# Antibody Fv substitutions against a cyanobacterial GATA-type domain-containing protein

The target was a GATA-type domain-containing protein from Cyanobacteriota: MLVILQNEQLLSTEKVCNGCLMANHGGTPRWQKGKLGCGQCLGKSGQNQPMIYQCQMGFHLVNIE

Starting Fv, with heavy (HC) and light (LC) chains each numbered sequentially: VH: QVQLVQSGAEVKKPGSSVKVSCKASGGTLGGQKVSWVRQAPGQGLEWMGWIAPAAGITNYAQKFQGRVIITADESSNTAYMELNSLKSEDTAVYYCAKHEVLYDPDNPDSFTVVPAIWGQGTMVTVSS VL: DIVLTQTPLSLPVSLGDQASISCRSSQSLLNIIGKDRFHWYLQKPGQSPKLLIYKVSNRLSGVPDRFSGSGSGTDFTLKISRVEAEDLGVYFCSQESIYQTYTFGAGTKLELK

Predicted structure:
Amino acid sequence: MLVILQNEQLLSTEKVCNGCLMANHGGTPRWQKGKLGCGQCLGKSGQNQPMIYQCQMGFHLVNIE
Amino acid sequence: QVQLVQSGAEVKKPGSSVKVSCKASGGTLGGQKVSWVRQAPGQGLEWMGWIAPAAGITNYAQKFQGRVIITADESSNTAYMELNSLKSEDTAVYYCAKHEVLYDPDNPDSFTVVPAIWGQGTMVTVSS
Amino acid sequence: DIVLTQTPLSLPVSLGDQASISCRSSQSLLNIIGKDRFHWYLQKPGQSPKLLIYKVSNRLSGVPDRFSGSGSGTDFTLKISRVEAEDLGVYFCSQESIYQTYTFGAGTKLELK
Repeated sequence: MLVILQNEQLLSTEKVCNGCLMANHGGTPRWQKGKLGCGQCLGKSGQNQPMIYQCQMGFHLVNIE
Repeated sequence: QVQLVQSGAEVKKPGSSVKVSCKASGGTLGGQKVSWVRQAPGQGLEWMGWIAPAAGITNYAQKFQGRVIITADESSNTAYMELNSLKSEDTAVYYCAKHEVLYDPDNPDSFTVVPAIWGQGTMVTVSS
Repeated sequence: DIVLTQTPLSLPVSLGDQASISCRSSQSLLNIIGKDRFHWYLQKPGQSPKLLIYKVSNRLSGVPDRFSGSGSGTDFTLKISRVEAEDLGVYFCSQESIYQTYTFGAGTKLELK
């Protein structure tokens, strides 16, 4: 599940993706098999750190299981 | 082309509040974040926070958490920054800056989102 | 928090000189996140800051090719091959954190001798 990383907190994507033309019809990130279709992969900020993604609205995203 | 026009200069007493406006024309604020950045006289740039107007989500610099309130009114295409409990060290020019998506010149799948369009600035003077 | 340290704070030049401005990050930006989020701004006297170079080395449209940005890790450089009068002002480096917070260097004032 993709969530927004902001100020060391995890936030729901719902408020962002509900108004985003790049998102799925249901207002979710276009996320399939580790690829963010509505944004880009930024990589890891360090060893043992999660993969960071970015959407076209500039939000940073992490995948949590 | 989006242009940002800010409200006029203000003189305030310590302990009061100020609210600066930032109106967009030639485009909408709603697609990207709007940052607020201040510059004390003769000093550098200090990021205060941003708002994503479409989502209603804000992010504040730790230094200003609890004193700054950033809002937006999509119907008037205007963002606002309110700074409370003013002190003399809050004397500064306050800028709004709209973020933009900038793509790599030779790779349209690679981009950055960065404060790129700046308002003219608003001088706020805090004095007794 | 990442601290950006610019050197020099003041750079007196003659027109036509080459100028070099350094920005050092307190943490390495070797990963893609940090490098992609490092930018340069110019603030001319009496004006708002203007984005000059994004993602270390990409000139914004309309920026002359005498400006070049480079660097990786902790050390980043902005060079001006031949300073012109319109280049005078204060240069700021900036970086966005993974938490979507922003920091700026203290600035380097490019001024005439």

All structures and outcomes came from comparing computationally predicted interfaces, and none was measured.

## 1. HC position 111

F to R at HC position 111 was predicted to impair binding, so the starting design remained the parent sequence. In CDR-H3, F111 had packed against target G39, Q40, Q54, C55 and Q56, with its backbone hydrogen-bonded to Q40. Arginine could not be placed reliably. A flexible, charged chain was probably a poor substitute for a flat ring on this uncharged patch.

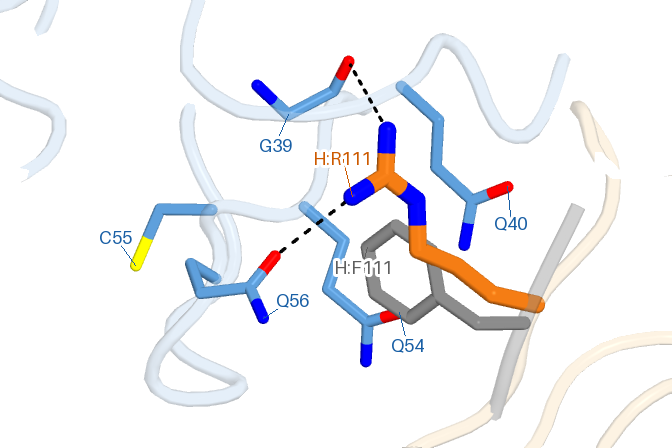
F to R at HC position 111 near target G39, Q40 and Q54 to Q56, with the old side chain gray, the new one orange and target residues blue. Throughout, dashed lines are the polar contacts of just the one model drawn; only those that persist from model to model count as bonds in the text.

## 2. LC positions 31 and 100

N to D at LC position 31, with Q to G at LC position 100, ranked about level with the parent sequence and was not kept. Either residue at 31, in CDR-L1, only grazed target K44 and S45. Glycine gave up the CDR-L3 glutamine's hydrogen bond to the target L5 backbone and its packing on F59 and H60. New contacts may have compensated: LC E96 packed on target H60, and LC Y99 formed a backbone-to-backbone hydrogen bond with target N7.

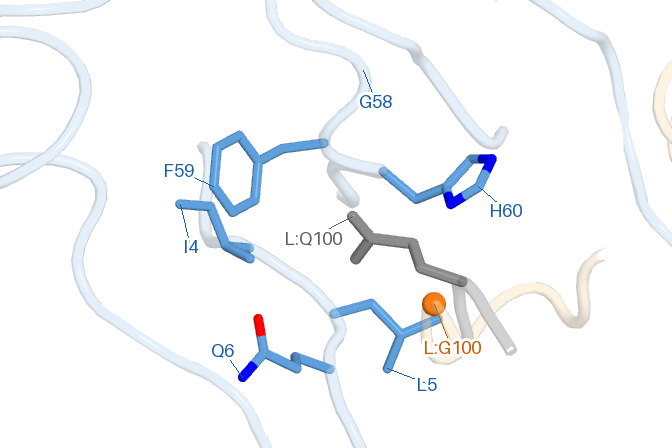
Q to G at LC position 100 near target I4 to Q6 and G58 to H60.

## 3. HC position 111

With F to T at HC position 111, the modelled interface deteriorated, and phenylalanine stayed. Threonine, like arginine, had no dependable placement. Its short, branched side chain presumably could not cover the surface from target Q40 to Q56, suggesting that removing charge was not enough.

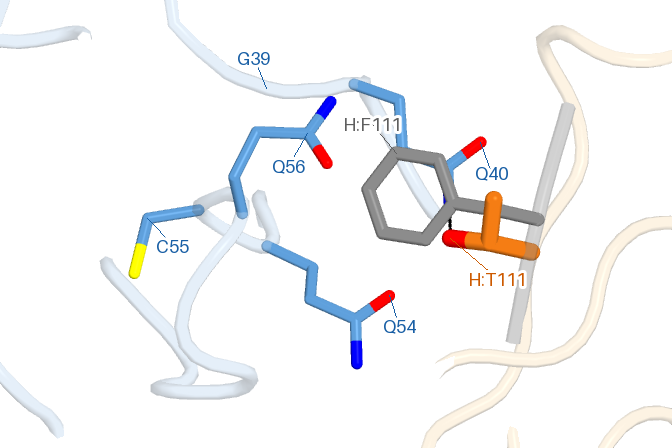
F to T at HC position 111 near target G39, Q40 and Q54 to Q56.

## 4. LC positions 33 and 100

Pairing I to L at LC position 33 with Q to G at LC position 100 left the ranking essentially unchanged, and neither was adopted. Leucine, in CDR-L1, kept isoleucine's packing on target L42 but lost I52. Glycine merely brushed target H60, and the LC E96 and Y99 contacts of variant 2 reappeared, again possibly offsetting the loss.

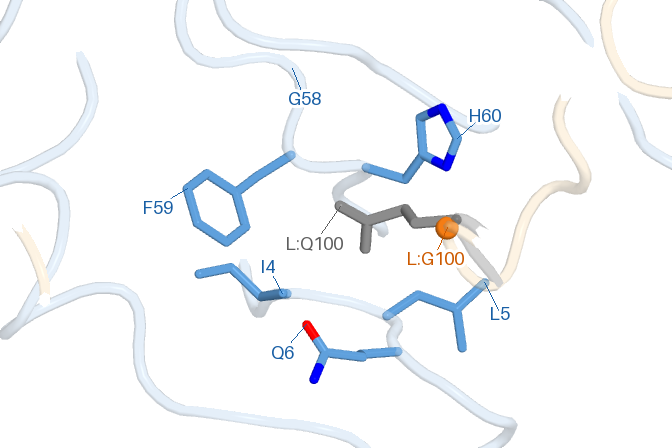
Q to G at LC position 100 beside target L5, F59 and H60.

## 5. HC position 52

A to Y at HC position 52 was predicted to improve binding and gave a new parent sequence. Alanine, in CDR-H2, had reached only target F59, whereas tyrosine also packed on V16 and M57. The ring likely filled space among these hydrophobic side chains, outweighing the loss of HC A55 packing on target V16 and of the LC R37 hydrogen bond to target Q54.

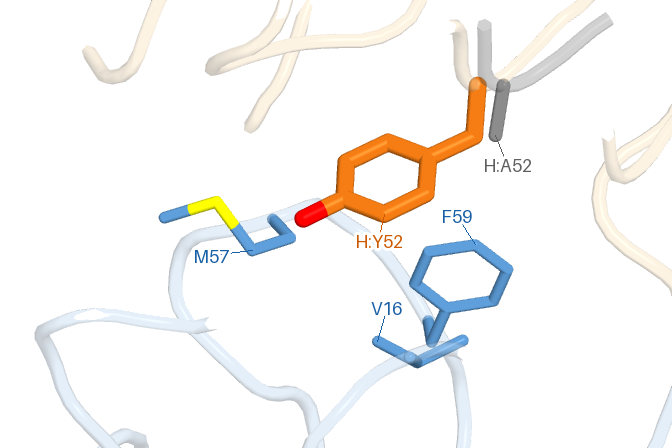
A to Y at HC position 52 near target V16, M57 and F59.

## 6. HC positions 32 and 111

Q to E at HC position 32, together with F to M at HC position 111, ranked far lower and was dropped. Q32, in CDR-H1, had hydrogen-bonded to the target Q56 backbone, and neither new residue could be positioned with confidence. Glutamate lacks glutamine's side-chain donor and methionine lacks a ring, so either could have been responsible.

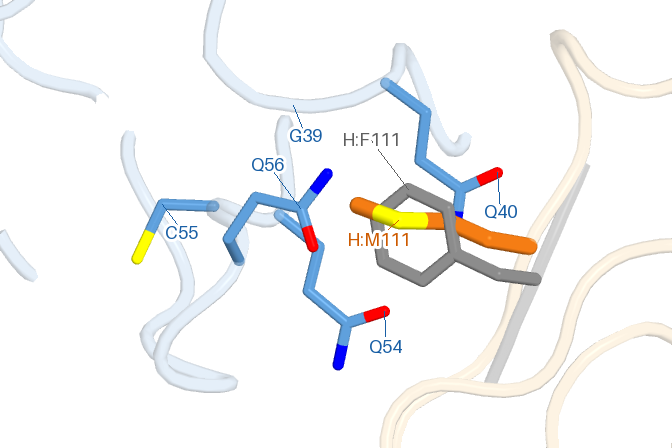
F to M at HC position 111 near target G39, Q40 and Q54 to Q56.

## 7. HC positions 31 and 32

The modelled interface improved with G to R at HC position 31 and Q to R at HC position 32, and both entered the parent sequence. Glycine had hardly met target M57, while R31 hydrogen-bonded to the backbone of target V16 and N18 and packed on G19. R32 lost glutamine's bond, only skimming target Q56 and M57. Elsewhere, HC K33 gained packing on target G58 and LC I33 left target I52. Arginine's reach toward backbone carbonyls made position 31 the likelier contributor, although it was never tested alone.

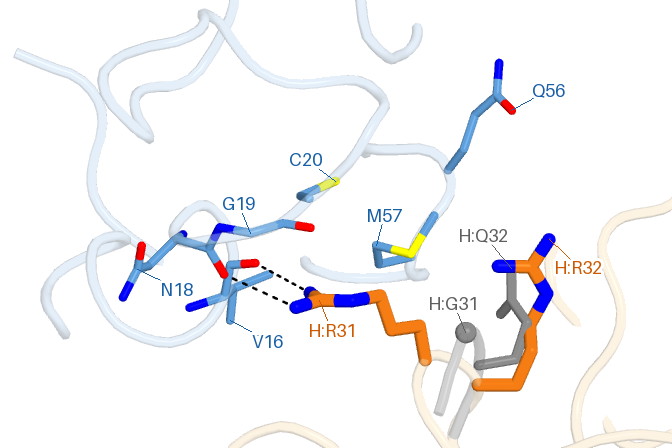
G to R at HC position 31 and Q to R at HC position 32 near target V16, N18 to C20, Q56 and M57.

## 8. HC positions 52 and 110

Y to A at HC position 52, plus S to T at HC position 110, ranked worse, so the parent sequence stood. Alanine kept target F59 but surrendered V16 and M57, while either residue at 110, in CDR-H3, scarcely reached target Q40. HC R31 and R32 gained backbone-directed hydrogen bonds, and LC E96 lost packing on target H60. Given variant 5, the missing ring was the probable cause.

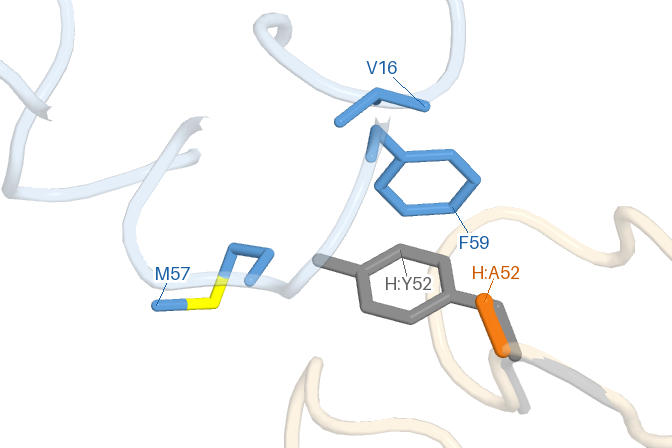
Y to A at HC position 52 near target V16, M57 and F59.

## 9. HC position 101 and LC position 37

V to F at HC position 101 and R to L at LC position 37 together were predicted to improve binding greatly, and both were carried forward. In CDR-H3, phenylalanine packed on target Q56, which valine had only grazed. In CDR-L1, leucine packed on target H60, replacing arginine's L42 packing and Q54 hydrogen bond, which the parent had shown by then.

HC R32 now bonded to the target Q56 backbone and packed on M57, although HC Y103 lost its bond to Q56. Closer nonpolar packing and less charge near target H60 may both have helped, but the credit could not be divided.

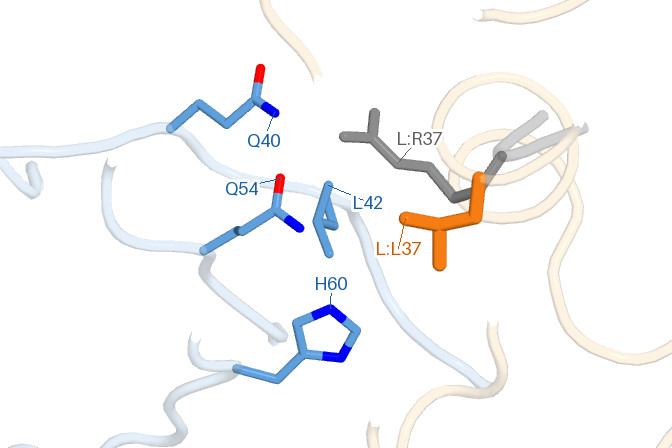
R to L at LC position 37 near target Q40, L42, Q54 and H60.

## 10. HC position 52 and LC position 30

A variant with Y to L at HC position 52 and L to I at LC position 30 ranked much lower and was discarded. Leucine at 52 retained packing on target V16 and F59 and added M57, while position 30, in CDR-L1, lost only a glancing contact with target S45. These changes hardly explained so large a drop. Neighbors may have mattered: HC R32 left target M57, and HC I57 shifted from target F59 to K15.

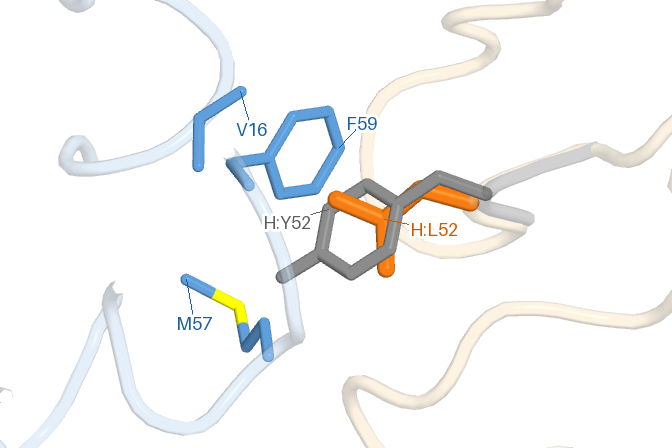
Y to L at HC position 52 near target V16, M57 and F59.

## 11. HC position 32 and LC position 100

R to N at HC position 32, with Q to D at LC position 100, was predicted to impair binding severely, and the parent sequence was retained. Asparagine held neither of arginine's partners, target Q56 and M57. Aspartate still packed on target H60 but lost F59 and the L5 backbone bond. Both were plausibly too short, and aspartate also lacks a side-chain donor.

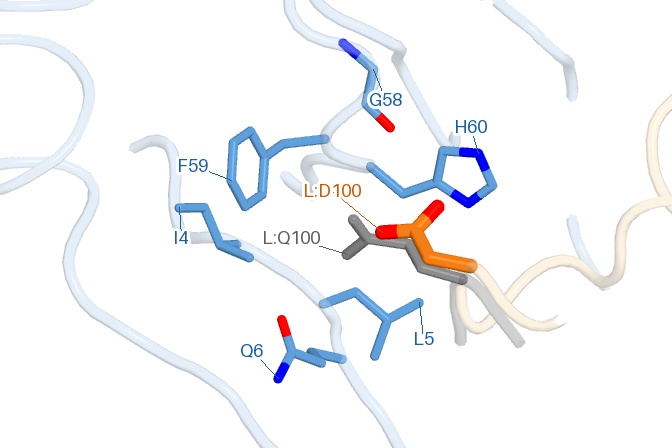
Q to D at LC position 100 beside target L5, F59 and H60.

## 12. HC positions 52 and 101

The modelled interface deteriorated sharply with Y to N at HC position 52 and F to W at HC position 101, so neither was kept. The old rings had packed on target V16 and F59, and on Q56, respectively, but the positions of their replacements were uncertain. Asparagine may have been too small and polar, or tryptophan too bulky.

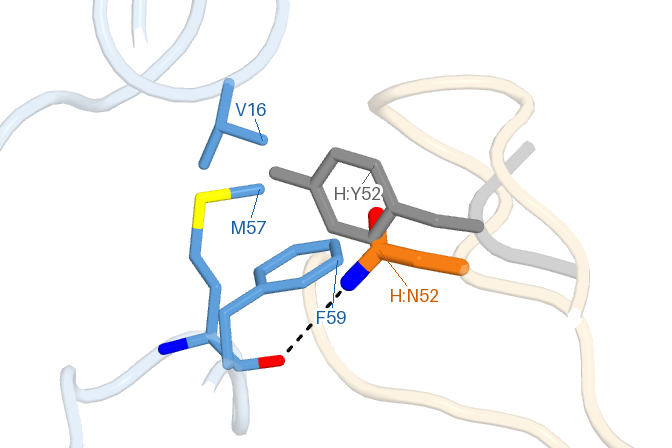
Y to N at HC position 52 near target V16, M57 and F59.

## 13. HC position 32 and LC position 100

Combining R to S at HC position 32 with Q to G at LC position 100 ranked lower, leaving the parent sequence in place. Serine lost arginine's hold on target Q56 and M57, and glycine kept only a faint touch on H60. Glycine had been tolerated in variants 2 and 4, which pointed tentatively to position 32, although no compensating contacts appeared this time.

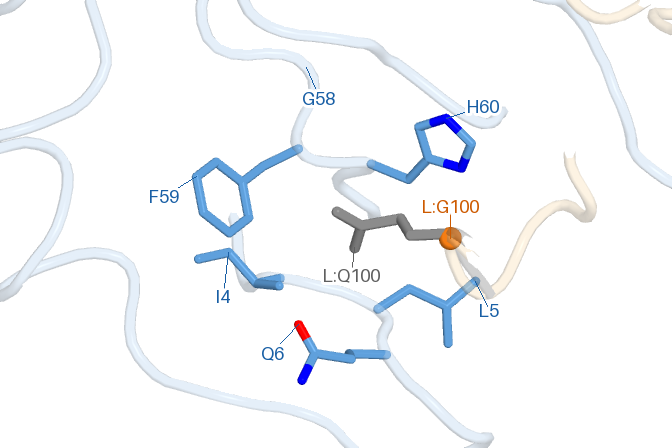
Q to G at LC position 100 near target I4 to Q6 and G58 to H60.

## 14. HC position 55

A to R at HC position 55 ranked worse and was set aside. This CDR-H2 arginine kept alanine's packing on target K15 and added a hydrogen bond to its backbone. Despite further gains elsewhere, HC Y52 lost target V16 and HC R31 traded target G19 for L21. Crowding, or positive charge beside the lysine, may have cost more than the bond supplied.

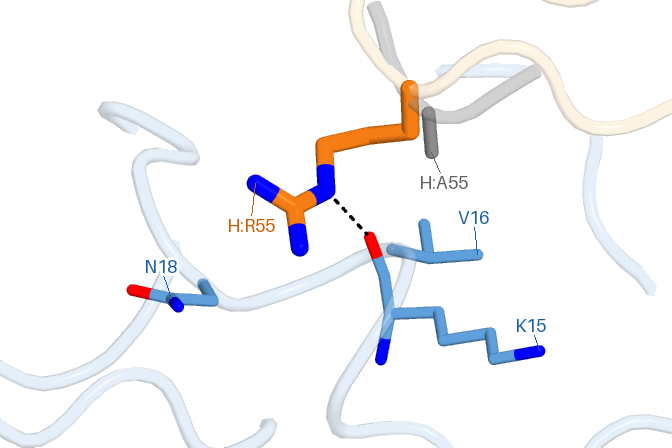
A to R at HC position 55 near target K15, V16 and N18.

## 15. LC position 96

E to T at LC position 96 was predicted to impair binding substantially and was not adopted. The CDR-L3 glutamate had both hydrogen-bonded to and packed on target H60, which threonine barely reached. HC R31 also lost target G19, and HC R32 its bond to target Q56. A long acceptor for the histidine apparently helped seat the wider interface.

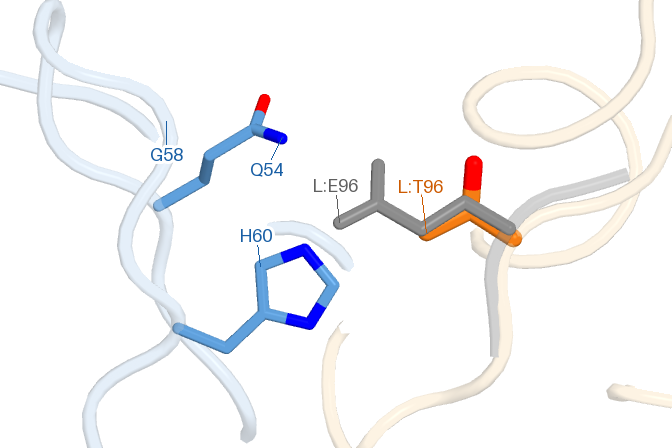
E to T at LC position 96 near target Q54, G58 and H60.

## The final design and what the predictions favored

Variant 9 was the best overall and ranked far higher than the start, with a confidently modelled interface. It carried HC R31, R32, Y52 and F101, and LC L37.

Final sequence: VH: QVQLVQSGAEVKKPGSSVKVSCKASGGTLGRRKVSWVRQAPGQGLEWMGWIYPAAGITNYAQKFQGRVIITADESSNTAYMELNSLKSEDTAVYYCAKHEFLYDPDNPDSFTVVPAIWGQGTMVTVSS VL: DIVLTQTPLSLPVSLGDQASISCRSSQSLLNIIGKDLFHWYLQKPGQSPKLLIYKVSNRLSGVPDRFSGSGSGTDFTLKISRVEAEDLGVYFCSQESIYQTYTFGAGTKLELK

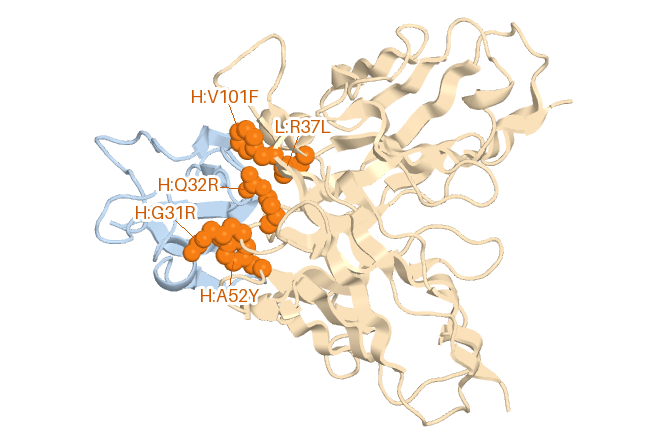
The final complex, with the target pale blue, the binder pale orange and side chains that differed from the start as orange spheres.

The predictions favored aromatic rings at HC 111, over target G39, Q40 and Q54 to Q56, and at HC 52, against target V16 and F59. They also favored a long acceptor, glutamate, at LC 96 for target H60. As pairs, they preferred arginines at HC 31 and 32, reaching the target backbone, and phenylalanine at HC 101 with leucine at LC 37, covering target Q56 and H60. HC K33, W50, I57 and N59 contacted target Q6, N7, G58 or F59 but were never varied.

The models argued against replacing F111, shortening LC 96, or putting arginine in place of the small HC A55 beside target K15. Variants that removed the ring at HC 52 or shortened HC 32 also ranked lower, though always alongside a second substitution.